The target was the ENTH domain of human epsin-1, a membrane-binding module involved in clathrin-mediated endocytosis. Its site comprised two loops and the helical surface beside them, and the binder was a nanobody. All structures and effects described here were computed, not measured.

Target sequence: NIVHNYSEAEIKVREATSNDPWGPSSSLMSEIADLTYNVVAFSEIMSMIWKRLNDHGKNWRHVYKAMTLMEYLIKTGSERVSQQCKENMYAVQTLKDFQYVDRDGKDQGVNVREKAKQLVALLRDEDRLREER

Starting nanobody sequence: QVQLQESGGGLVQPGGSLRLSCAASGFTFSDYYMYWVRQAPEKGLEWVSTISSKTGSTYYKDSVKGRFTVSRDNAKNTLYLQMNSLKPEDAAQYYCAREKDGFGIGGQLDYRGQGTQVTVSS

Here is the predicted structure of the unmutated complex.
Amino acid sequence: NIVHNYSEAEIKVREATSNDPWGPSSSLMSEIADLTYNVVAFSEIMSMIWKRLNDHGKNWRHVYKAMTLMEYLIKTGSERVSQQCKENMYAVQTLKDFQYVDRDGKDQGVNVREKAKQLVALLRDEDRLREER
Amino acid sequence: QVQLQESGGGLVQPGGSLRLSCAASGFTFSDYYMYWVRQAPEKGLEWVSTISSKTGSTYYKDSVKGRFTVSRDNAKNTLYLQMNSLKPEDAAQYYCAREKDGFGIGGQLDYRGQGTQVTVSS
Repeated sequence: NIVHNYSEAEIKVREATSNDPWGPSSSLMSEIADLTYNVVAFSEIMSMIWKRLNDHGKNWRHVYKAMTLMEYLIKTGSERVSQQCKENMYAVQTLKDFQYVDRDGKDQGVNVREKAKQLVALLRDEDRLREER
Repeated sequence: QVQLQESGGGLVQPGGSLRLSCAASGFTFSDYYMYWVRQAPEKGLEWVSTISSKTGSTYYKDSVKGRFTVSRDNAKNTLYLQMNSLKPEDAAQYYCAREKDGFGIGGQLDYRGQGTQVTVSS
């Protein structure tokens, strides 16, 4: 499509949530996590993650990897990440019902649904741990 | 034992063409999604192309779309990658790979061959 002036943070998130058949490297996710402490970069990172989470069908890896990155950032990035994810937990919960069967009849959507369950569990566990402090 | 053997690499000038082959054995080739991946010096593995098992649907990384064509011949247990309009940035060790058996979360790959080198003169 159209080439845009993506920031460094946006480029990294797009790379981390590509259609490549494997997950992003730990080093790339660590770089993004460090950027979450910058106010401008944080906004760009989260906006791109939510955009990727709203993809459909054949771009199921965008959705899956956006959750993988989100999970990593919750554990290693700015506290703002987990706060925003908790505020939007219903968006993550809807992915438990994600559906995509490819042209060969393979249920690729199961990958997204299972990751969504893991991510919701993580967010709920962090709430309980914080409250118990 | 699962075996994947790549061939067809070589030295080519920019704009040139190469056709890579991957001979597969030790599994039911026609049941598996197959992948081409590559690794340039000082870089990690990069996905290039995928072809599905049943319909032969093809998928490409944006930077190679329109220049590369993946295909398979299930009767010969062979995967192919036709590479046209080669650029210096395409120079890499190219591997074929099989989707992980048992359908792992995230679509992981479990086998690859030793690779074949593609060199593009600058």

Residues were numbered sequentially along each chain, not by an antibody scheme. In the starting complex, the target loop bearing D20, P21 and W22 lay against binder Y35, V37, L45, W47 and L109, while binder K61 paired with D20. At the second loop, the binder's CDR2 residues S52 to T55 hydrogen-bonded to target D104, and binder Y33 and E99 met target K106. From CDR3, F103 and I105 reached the target helices. This nanobody was the first working design, the running best against which each new design was compared.

The first design, G104L in CDR3, scored level with the working design. The glycine had grazed target N111, whereas leucine rested against target E114. New contacts formed with target R103 and N111, but binder F103 left target V110, so gains and losses may have cancelled. G104 was retained.

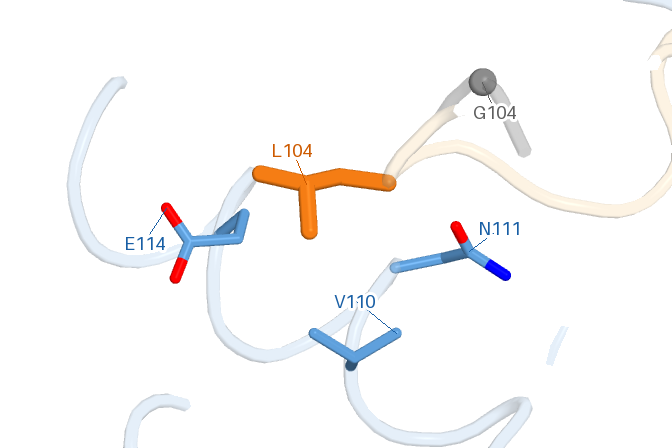
G104L near target V110, N111 and E114, with the old binder laid onto the new pose; close-ups show the old side chain in gray, the new in orange and target residues in blue. Throughout, dashed lines are the polar contacts of just the one model drawn; a bond that most other predictions lack is treated as absent in the text.

G106S, also in CDR3, left predicted binding essentially unchanged and was set aside. Where glycine had only skirted target P21, W22 and Y64, serine lay against W60 and hydrogen-bonded to R61. A small polar side chain evidently fitted, although binder F103 again lost target V110.

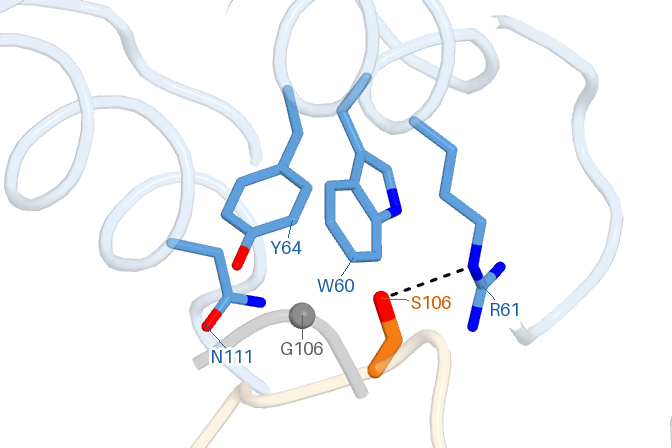
G106S with target W60, R61, Y64 and N111.

The CDR2 substitution S57W was neither favored nor disfavored by the calculation and was not kept. Tryptophan covered target D102, R103 and D104, a loop the serine had scarcely reached. The added surface may have been offset by losses elsewhere, including a hydrogen bond from binder S53 to target D104.

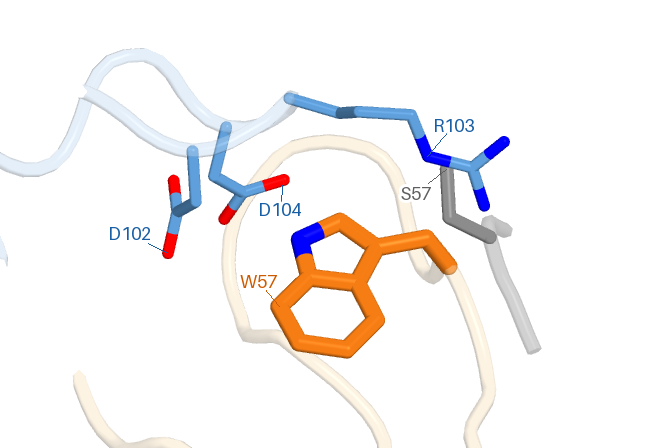
S57W with target D102, R103 and D104.

Y33S, in CDR1, was predicted to diminish binding greatly and was rejected. Tyrosine had hydrogen-bonded to target D102 and lain along target K106, and serine was probably too short to do either. The variant could not be placed reliably on the target.

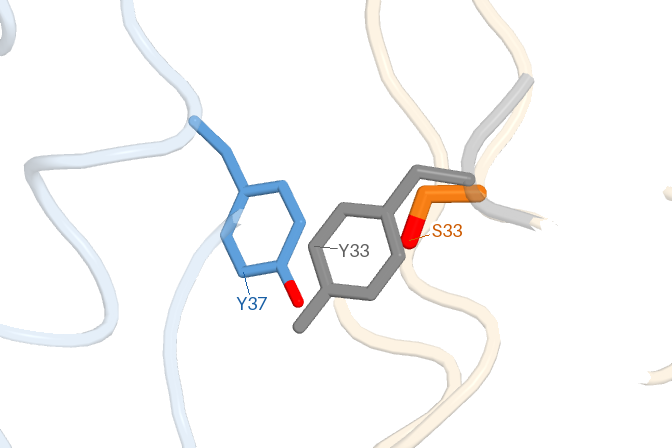
Y33S with target Y37, the old binder superposed on the new pose.

A design combining S52Y, S57W and G106V scored below the working design and was dropped. Its pose was uncertain, but it had replaced the serine that hydrogen-bonded to target D104 and enlarged two lightly engaged residues. Since S57W alone had been neutral, crowding at binder position 52 or 106 was plausible, though neither was isolated.

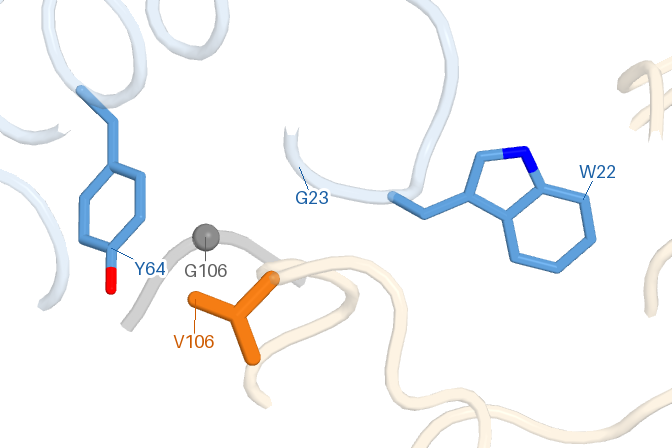
G106V with target W22, G23 and Y64, the old binder superposed on the new pose.

G104M was computed to be unfavorable, so glycine stayed. Its light contact with target N111 gave way to a complex with no dependable geometry. Because leucine had been tolerated here, size alone could not account for the result, which remained unexplained.

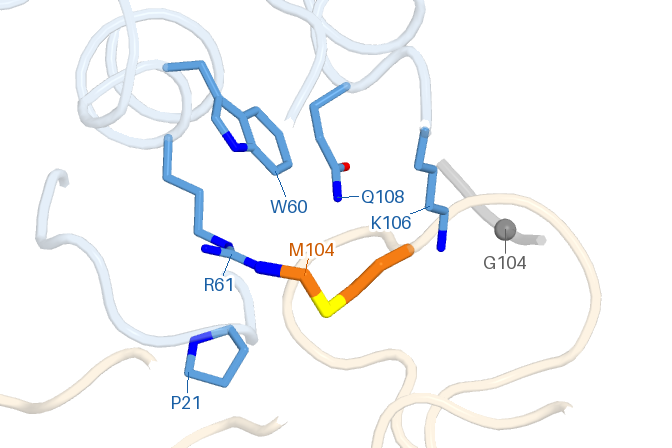
G104M with target P21, W60, R61, K106 and Q108, the old binder superposed on the new pose.

In CDR2, G56S was expected to enhance affinity slightly, and it entered the working design. Both glycine and serine merely brushed target D104, so the contacts offered no reason for the gain.

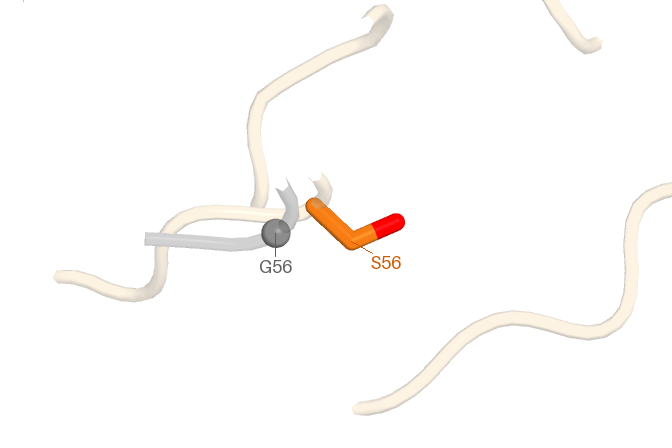
G56S, with no target residue near enough to be drawn.

F103W scored about the same as the new working design and was not adopted. In that design's model, this CDR3 phenylalanine only grazed target N111. Tryptophan settled against target Y64, and the neighbouring binder backbone gained hydrogen bonds to target R61 and P21. These extra contacts brought no computed advantage.

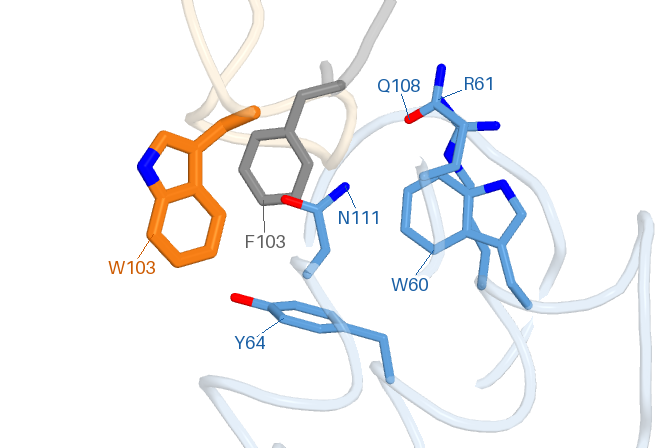
F103W with target W60, R61, Y64, Q108 and N111.

Together, S57D, G102E and I105P were strongly disfavored by the calculation and were discarded. None of the original residues had been firmly engaged, with binder I105 just reaching target Y64, and the variant had no trustworthy pose. Removing a glycine and adding a proline might have distorted CDR3, but the effects could not be separated.

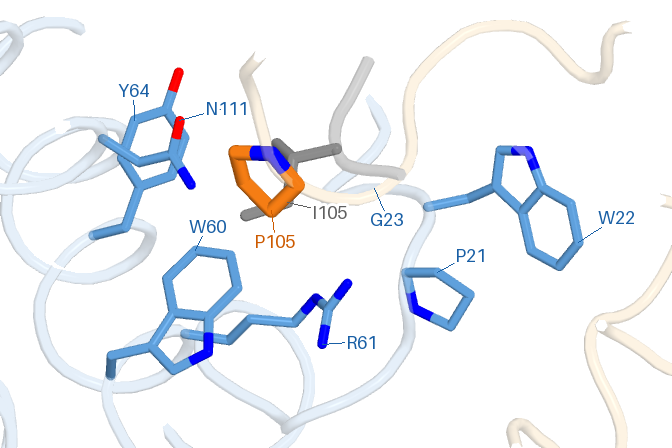
I105P with target P21, W22, G23, W60, R61, Y64 and N111.

The combination of T55G, S57D and D101N was predicted to boost binding greatly and became the working design. Binder D57 formed a salt bridge with target R103, which serine had hardly touched. G55 gave up the threonine's hydrogen bonds to target D104, and N101 in CDR3 lost the aspartate's salt bridge to target K106. Meanwhile, CDR1 gained hydrogen bonds from D31, Y33 and Y35 to target K106, Q108 and P21, respectively. Releasing some contacts may have let the nanobody seat better overall, although no single substitution could be credited.

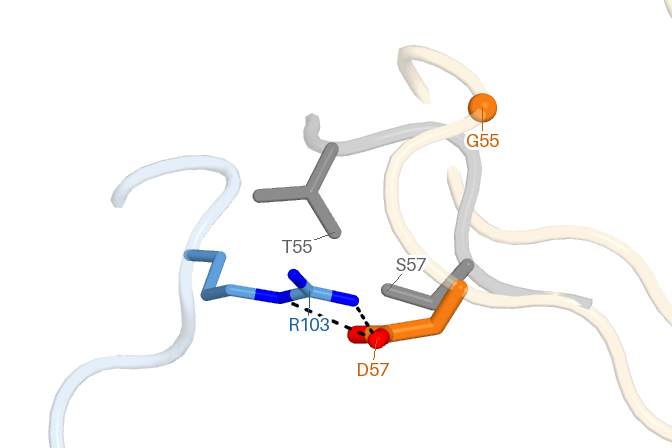
T55G and S57D with target R103, the old binder superposed on the new pose.

I105V was computed to be neutral, and isoleucine was retained. It had rested on target W60, while valine touched W60, Y64 and N111. This largely aromatic patch appeared to accept either branched hydrophobic side chain.

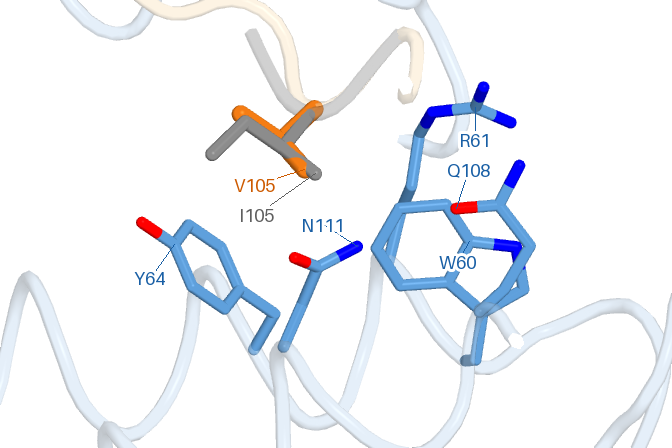
I105V with target W60, R61, Y64, Q108 and N111.

A design carrying Y35F, I105N and L109M was expected to reduce affinity slightly and was not kept. Binder F35 still lay on target P21 and W22 but lacked the hydroxyl that had bonded to the P21 backbone. Binder N105 left target W60 for the edge of the W22 loop, while M109 preserved the leucine's contact with W22. Either the missing hydrogen bond or the lost hydrophobic contact could have been responsible.

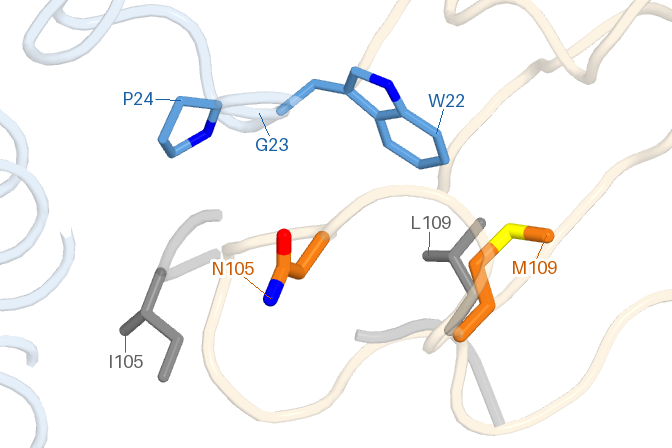
I105N and L109M with target W22, G23 and P24, the old binder superposed on the new pose.

S56D, D57L and F103H together scored slightly below the working design, which stood. Binder S56 had by now formed hydrogen bonds to target R103 and D104, and aspartate instead placed a negative charge beside D104. Leucine removed the salt bridge to R103. Histidine kept the phenylalanine's backbone bond to target Q108 and added hydrogen bonds to target D107 and Q108, perhaps compensating in part.

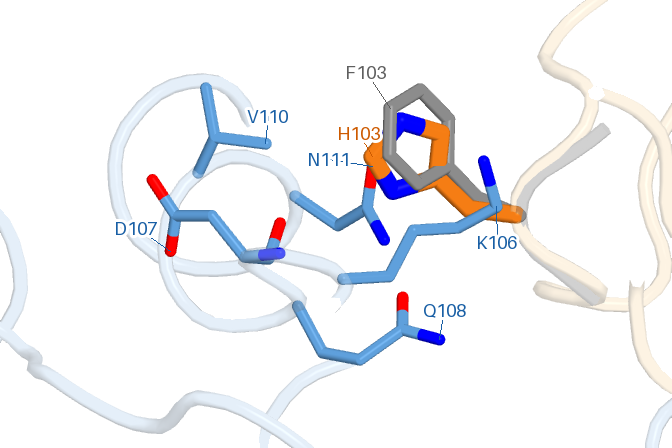
F103H with target K106, D107, Q108, V110 and N111.

The reversion D57S made no appreciable difference to predicted binding, and aspartate was kept. Serine lost the salt bridge and barely reached target R103. That ion pair therefore seemed dispensable, suggesting that the earlier large gain owed more to T55G, D101N or both.

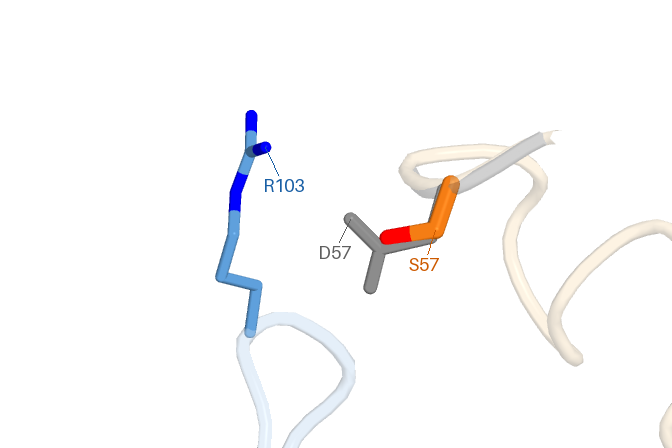
D57S with target R103.

The neighbouring reversion, S56G, was slightly disfavored by the calculation and was not adopted. Glycine kept the backbone hydrogen bond to target R103 but lost the serine's packing there and its bond to target D104, consistent with a modest contribution from the side chain.

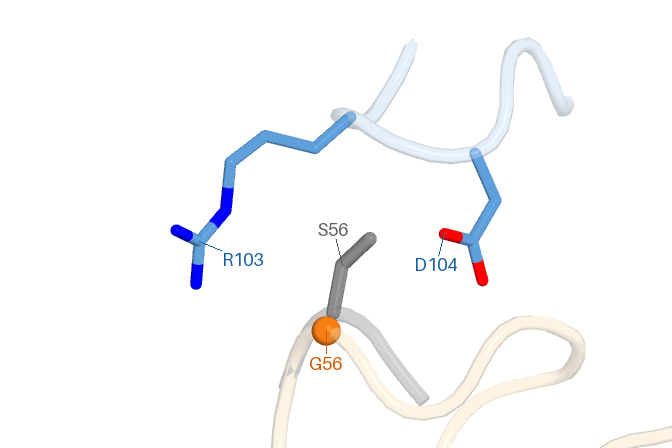
S56G with target R103 and D104.

G107T, in CDR3, was computed to be slightly favorable and was carried forward. Glycine had made no persistent contact, and threonine only brushed target Y64. So light a contact explained little, though threonine may have steadied the loop.

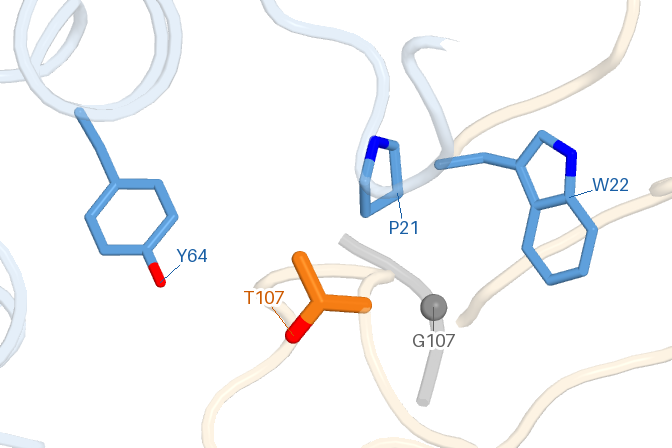
G107T with target P21, W22 and Y64.

With K54Y in CDR2, the nanobody scored on a par with the working design, so lysine remained. Both residues lay against target D104 and bonded to it through the backbone, an interaction that apparently did not need the positive charge.

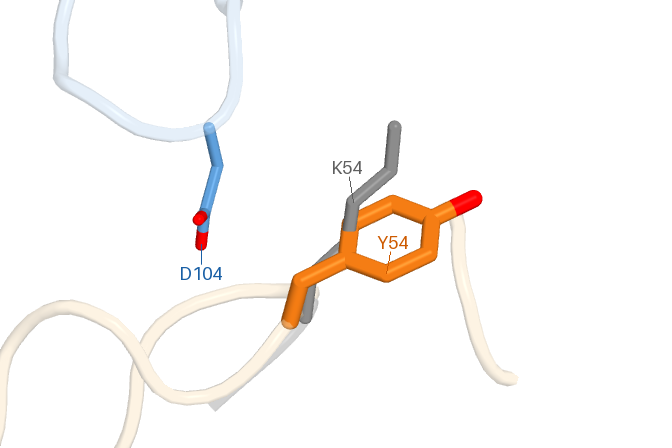
K54Y with target D104.

S56G, now tested alongside T107, was predicted to diminish binding and was rejected. This time glycine kept neither of the serine's hydrogen bonds to target R103 and D104, and only grazed R103. Binder D31 also lost its bond to target K106, and binder Y33 its bonds to target D102 and Q108. The serine may thus have helped to hold CDR1 in position as well.

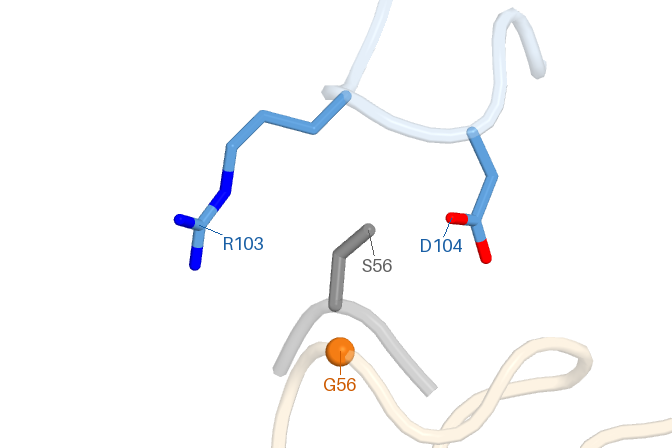
S56G with target R103 and D104.

The best design overall carried T55G, G56S, S57D, D101N and G107T. It scored far above the starting nanobody, and its interface was predicted with confidence.

Final nanobody sequence: QVQLQESGGGLVQPGGSLRLSCAASGFTFSDYYMYWVRQAPEKGLEWVSTISSKGSDTYYKDSVKGRFTVSRDNAKNTLYLQMNSLKPEDAAQYYCAREKNGFGIGTQLDYRGQGTQVTVSS

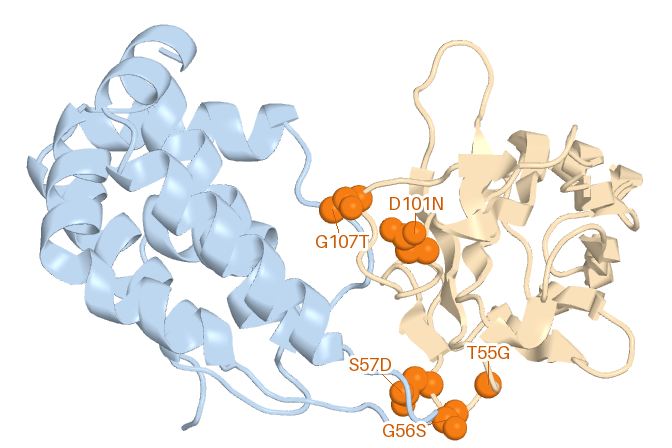
The final complex, with the target in pale blue, the binder in pale orange and side chains that differ from the start as orange spheres.

Taken together, the predictions favored a binder that met the target's charged D102 to K106 loop with hydrogen bonds. Tyrosine at binder position 33, reaching target D102, K106 and Q108, had the strongest support from a single substitution. Around target R103 and D104, the preferred arrangement used serines at binder positions 52 and 56 and backbone bonds from 53 and 54. Glycine at 55 and asparagine at 101 were favored as part of a combination, whereas the charges at 54 and 57 appeared optional.

Against target P21 and W22, the favored binder presented an aromatic and aliphatic surface of Y35, V37, W47, Y59 and L109, an assignment resting mainly on modelled contacts. The target helices accepted an aromatic residue at binder position 103 and a branched hydrophobic one at 105, with a slight preference for threonine over glycine at 107. The calculations argued against serine at 33, glycine at 56 and methionine at 104. Less certainly, because they were tested only in combinations, they also argued against bulk at 52, an acidic residue at 56, and proline or asparagine at 105.